Side-chain edits at the interface of a nanobody and a bacteriocin immunity protein

The target, a bacteriocin immunity protein from Streptococcus, is represented by this sequence: MDKRTEEILNKVYNLILDTEIHKNERDILLRYKTLLENTKNEQRVVMELSEALRQQAVSGIHSHKSMSPKVATFYKEIATYGELSKNLAQGLISFGITR

The binder is a nanobody (VHH) with this starting sequence: QVQLQESGGGLVQPGGSLRLSCAASGYLLRDNDMNWVRQAPGEGREWVSGINKKNNKTYYADSVKGRFTIARDNVKNTLYLLMDSLKSDDTAVYYCAREFPDDEGGDFGFYWGQGTQVTVSS

The site is mostly helical. The binder's framework residues Val37, Trp47 and Trp112, with Phe110 of the CDR3 loop, cover a hydrophobic patch around target Tyr13, Ile16 and Leu17. CDR2 meets target Glu37, while acidic binder residues pair with target Lys23 and Lys33. Numbering runs sequentially along each chain and follows no antibody scheme.

All structures here are modeled, so every effect on binding is a prediction rather than a measurement. Each trial is made from, and compared with, the working design, meaning the best design up to that point.

1. K54N and E99I together are predicted to be harmless, and the working design stays as it is. In CDR3, Glu99 forms a salt bridge with target Lys33, whereas isoleucine rests against target Leu30, so a nonpolar contact may compensate for the lost charge pair. CDR2 position 54 only grazes target Asn38 with either side chain.

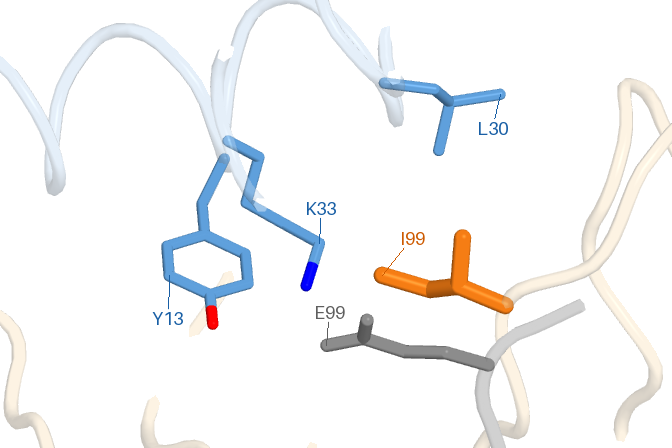
E99I beside target Tyr13, Leu30 and Lys33, with the old side chain gray, the new one orange and target residues blue. Here and below, any dashes link polar atoms that lie close in one sampled model; a bond that most other predictions lack is treated as absent in the text.

2. With G106Q, predicted affinity falls, and the edit is dropped. Gly106 in CDR3 only brushes target Lys23, and the glutamine variant cannot be placed reliably. The contacts do not explain the loss, though the loop may need glycine's backbone freedom.

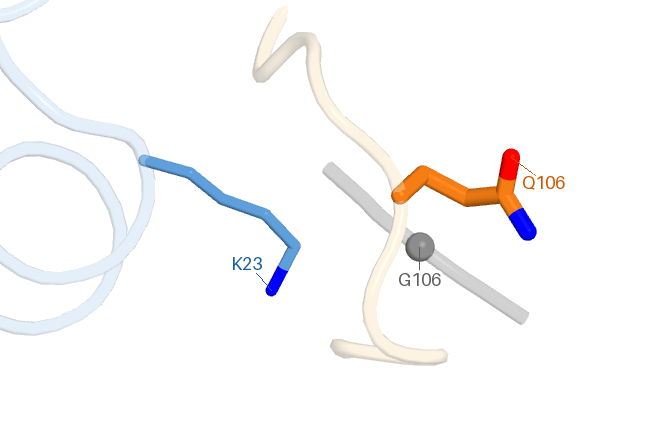
G106Q near target Lys23.

3. D33A leaves predicted affinity about the same and is not kept. Asp33 in CDR1 forms a salt bridge with target Lys33 but also lies near the negative charge of target Glu37. Alanine makes no lasting contact, suggesting that the attraction and repulsion it removes roughly cancel.

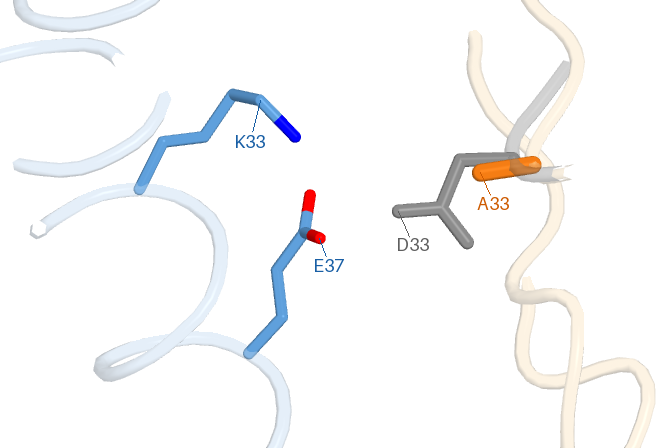
D33A with target Lys33 and Glu37.

4. F110L is predicted to be harmful, so phenylalanine stays. Its ring, in CDR3, lies against target Ile16 and Leu17, while the leucine variant has no dependable modeled pose. Leucine is also hydrophobic, so the patch probably favors the larger, flatter surface of the ring.

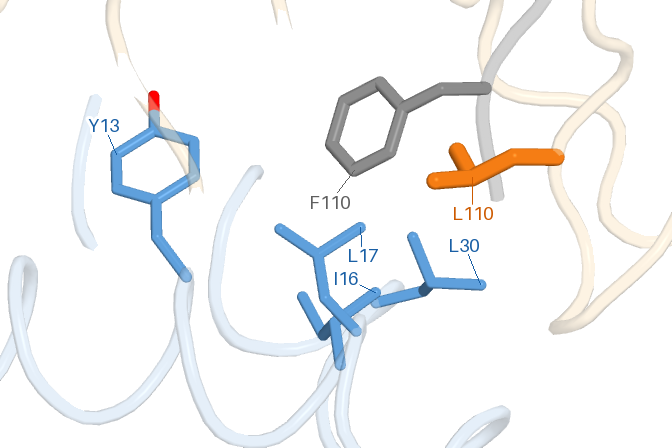
F110L among target Tyr13, Ile16, Leu17 and Leu30.

5. F108G raises predicted affinity and enters the working design. Phe108 in CDR3 makes only marginal contact with target Leu30, and glycine instead sits lightly beside target Ile16, Leu17 and Arg26. These faint contacts do not explain the gain, but shedding a poorly used ring may let the loop settle more easily.

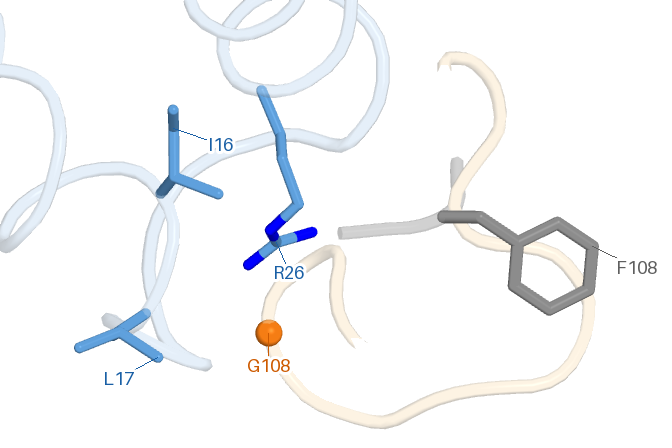
F108G near target Ile16, Leu17 and Arg26, with the old binder laid onto the new pose.

6. N52R is predicted to be harmless but is not carried forward. Asn52 in CDR2 hydrogen-bonds to target Glu37 and Asn38. Arginine lies along Glu37 and forms a salt bridge with it, but the Asn38 bond disappears, as does the bridge from binder Asp33 to target Lys33. The exchange appears to be about even.

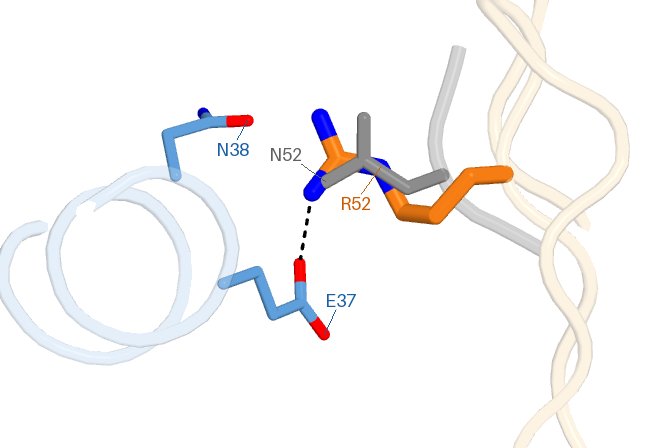
N52R beside target Glu37 and Asn38.

7. With E104D and G108E, both in CDR3, the variant is expected to be a much weaker binder and is discarded. Beforehand, Glu104 has no stable contact and Gly108 skims target Ile16, Leu17 and Arg26. Afterward, the binder's placement is uncertain. A carboxylate beside hydrophobic residues could be costly, but the two edits cannot be separated.

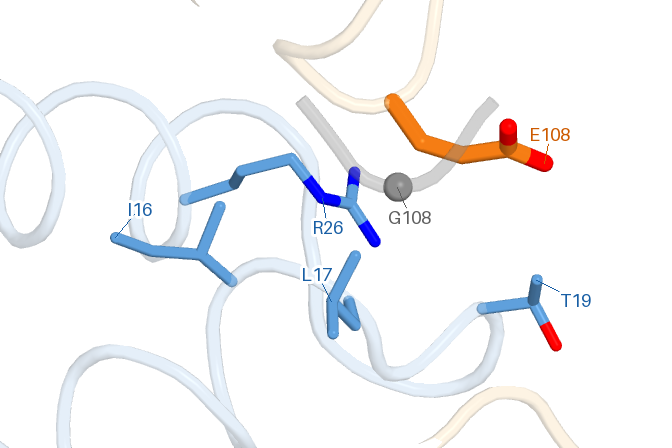
G108E with target Ile16, Leu17, Thr19 and Arg26.

8. D33E and G108M leave predicted affinity essentially unchanged, and neither is kept. Methionine makes fuller contact than glycine with target Leu17 and Arg26. Binder Glu33, however, loses the salt bridge to target Lys33 while remaining near target Glu37, and binder Glu99 no longer lies against Lys33. A gain at one position may mask a loss at the other.

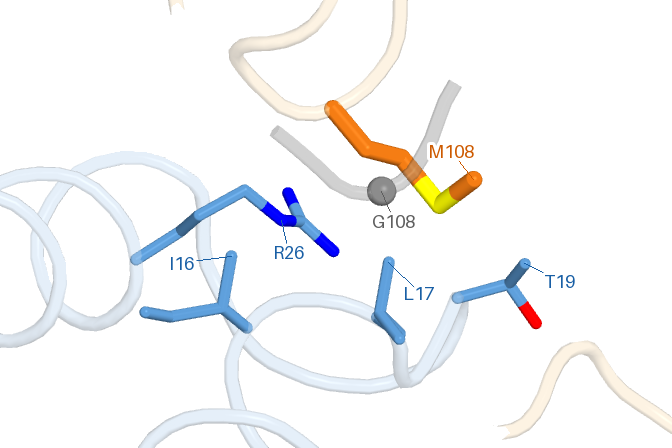
G108M with target Ile16, Leu17, Thr19 and Arg26.

9. D103E is predicted to be harmless, and the working design retains aspartate. This CDR3 residue just reaches target Lys23, whereas glutamate finds no steady partner. Binder Asn52 also loses its hydrogen bond to target Asn38, apparently at little cost.

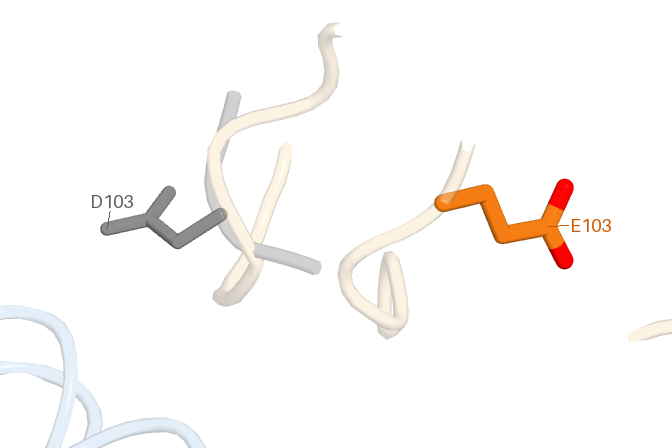
D103E, with the old binder laid onto the new pose and no target residue close enough to draw.

10. Predicted affinity increases with P101F, which is adopted. Pro101 in CDR3 scarcely meets target Asp27, while phenylalanine presses against target Leu30. Burying nonpolar surface between the ring and the leucine is the likely source of the gain.

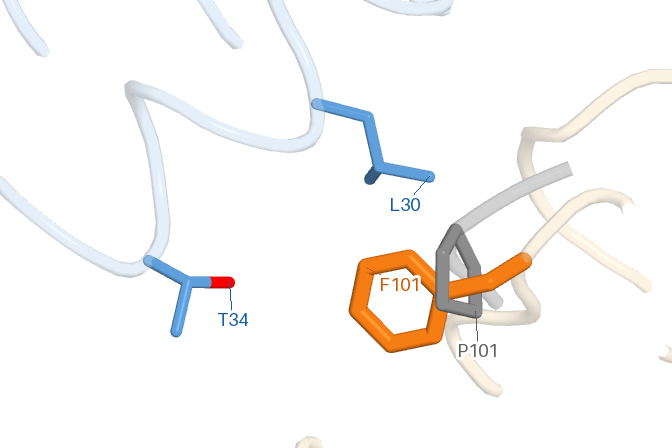
P101F beside target Leu30 and Thr34.

11. L29I, D103E and G105T are together predicted to be helpful, and all are carried forward. Positions 29 in CDR1 and 105 in CDR3 have no steady target contact before or after, while Glu103 newly brushes target Arg31. Elsewhere in CDR3, Glu99 gains contact with target Leu30, and the Gly108 backbone hydrogen-bonds to target Lys23. Against this, binder Asp107 nears the like charge of target Asp27, and binder Phe110 loses contact with target Tyr13. The loop seems to reseat favorably, but no single edit can be credited.

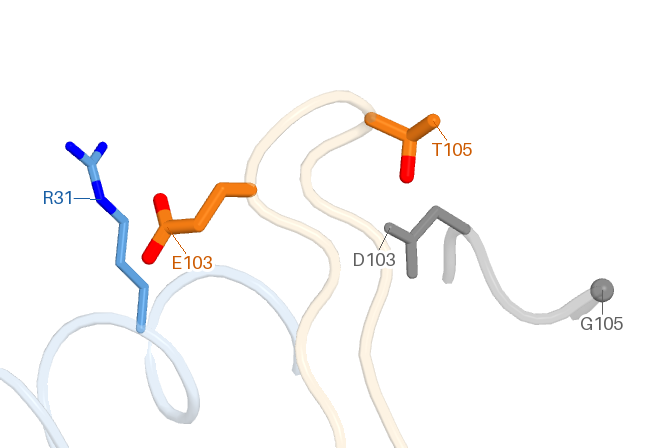
D103E and G105T with target Arg31, the old binder laid onto the new pose.

12. D107S with G108A decreases predicted affinity, and both are rejected. Serine escapes the repulsion from target Asp27 but reduces the salt bridge with target Lys23 to a hydrogen bond. Alanine keeps glycine's backbone bond to Asp27 and adds contact with target Asp27 and Leu30, yet loses the backbone bond to Lys23. A looser hold on that lysine, through either edit, is a plausible cause.

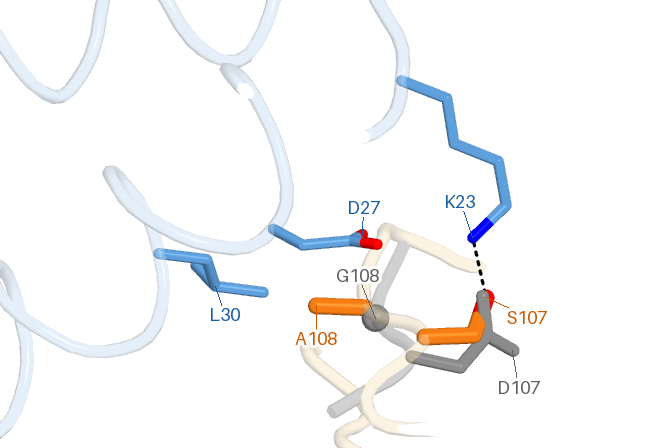
G108A and D107S beside target Lys23, Asp27 and Leu30.

13. The variant carrying D33R and Y59L is expected to be a weaker binder and is set aside. Arginine reverses aspartate's pattern, pairing with target Glu37 and touching Thr34 while approaching the like charge of target Lys33. In CDR2, Tyr59 contacts target Leu9 and Glu37, but leucine reaches only Leu9. Binder Asn52 and Asn55 also lose hydrogen bonds to Glu37, and binder Glu99 loses its packing against Lys33. Either edit could be responsible.

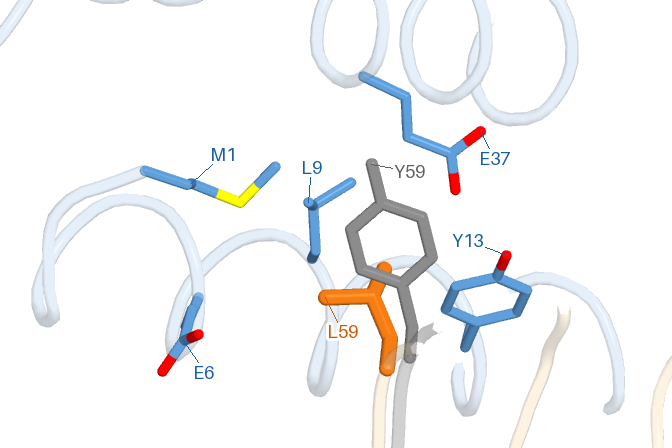
Y59L among target Met1, Glu6, Leu9, Tyr13 and Glu37.

14. Y59N alone is predicted to be harmful, so tyrosine remains. Asparagine hydrogen-bonds to target Glu37 but gives up the ring's packing against that residue and target Leu9. Bonds from binder Asn52 to target Asn38, and from binder Asn55 to the Glu37 backbone, also vanish. The ring probably both covers target surface and helps position CDR2.

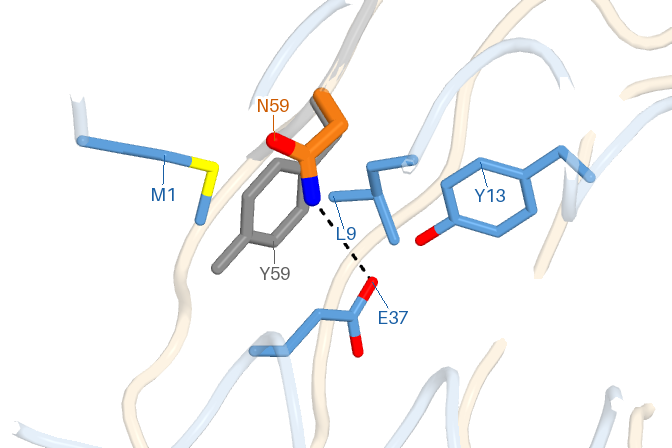
Y59N among target Met1, Leu9, Tyr13 and Glu37.

15. With K53H and K54E in CDR2, predicted affinity rises, and both join the working design. Position 53 has no persistent contact in either form. Lys54 only grazes target Asn38, whereas glutamate accepts a hydrogen bond from it. That bond is a reasonable explanation, although the histidine or the reduced positive charge may contribute.

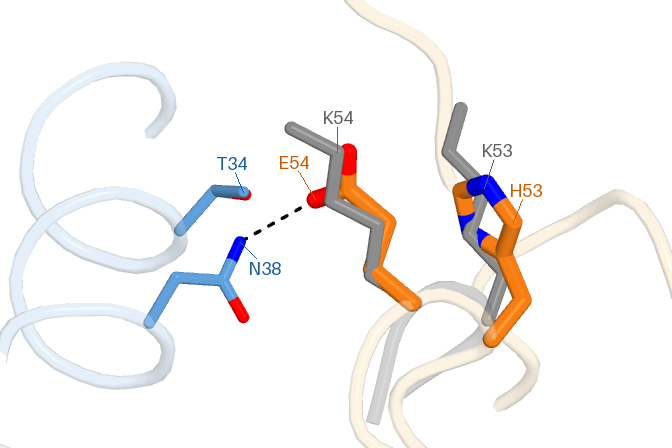
K54E and K53H near target Thr34 and Asn38.

16. D33H gives what is expected to be a stronger binder and is kept. Histidine lightly touches target Lys33 and Thr34, giving up both aspartate's salt bridge to Lys33 and its repulsion from target Glu37. Alanine removes the same interactions without benefit in trial 3, so charge relief alone seems insufficient. The ring's light contacts, or the edits adopted since, may make the difference.

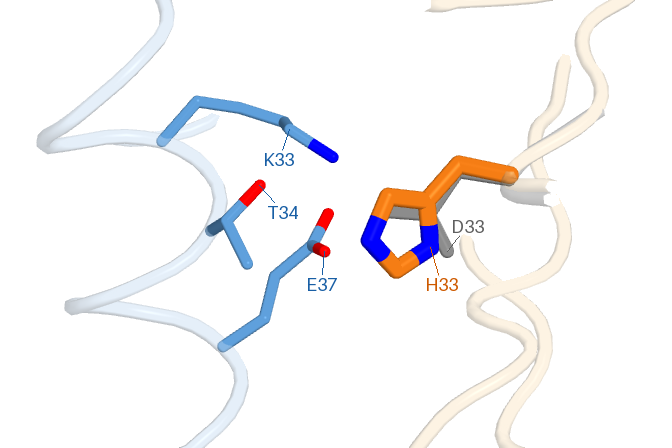
D33H with target Lys33, Thr34 and Glu37.

17. Predicted affinity falls sharply with G108L, and glycine is retained. Leucine lies against target Asp27 and Leu30, but glycine's backbone hydrogen bonds to target Lys23 and Asp27 are lost and the binder shifts. Target Arg31 also loses its contact with binder Phe101 and its salt bridge with binder Glu103. With CDR3 seated this way, a bulky side chain seems to displace the loop.

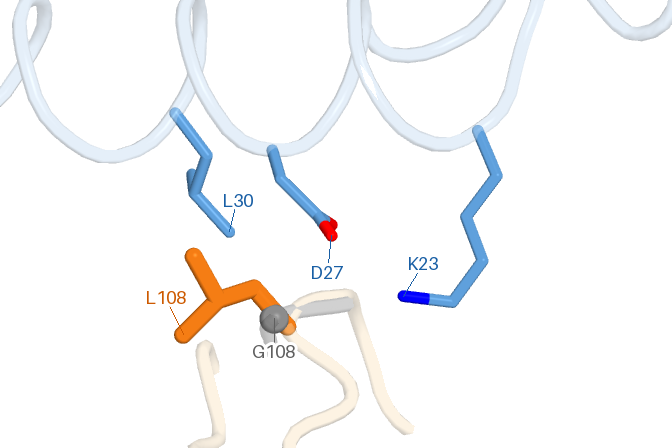
G108L beside target Lys23, Asp27 and Leu30.

The best design overall is the working design from trial 16, which is expected to be a far stronger binder than the start and has a confidently modeled interface. It carries L29I, D33H, K53H, K54E, P101F, D103E, G105T and F108G.

Its sequence is: QVQLQESGGGLVQPGGSLRLSCAASGYLIRDNHMNWVRQAPGEGREWVSGINHENNKTYYADSVKGRFTIARDNVKNTLYLLMDSLKSDDTAVYYCAREFFDEETGDGGFYWGQGTQVTVSS

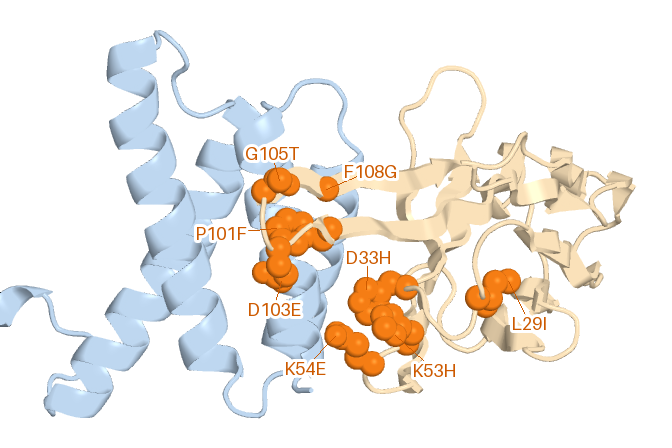
The final complex, with the target pale blue, the binder pale orange and side chains that differ from the start as orange spheres.

The predictions favor a hydrophobic core flanked by well-matched polar contacts. Binder Val37, Arg45, Phe110 and Trp112 gather around target Leu17, Trp47 covers target Tyr13, and Lys65 pairs with target Glu6, though of these only Phe110 is tested. Aromatic rings are favored at binder position 110 against target Ile16 and Leu17, at 59 against target Leu9 and Glu37, and at 101 against target Leu30. In CDR2, hydrogen-bonding side chains at 52, 54 and 55 suit target Glu37 and Asn38. In CDR3, acidic residues at 99, 103 and 107 meet target Lys33, Arg31 and Lys23 respectively, although the charge at 99 appears replaceable. Histidine fares best at binder position 33, between opposite target charges, and glycine at 108, where the backbone itself makes the contacts.

The predictions disfavor trading the binder's rings at 59 and 110 for smaller side chains, replacing Gly106 with glutamine, loosening the hold on target Lys23, and adding bulk at 108 once its backbone is bonded to the target.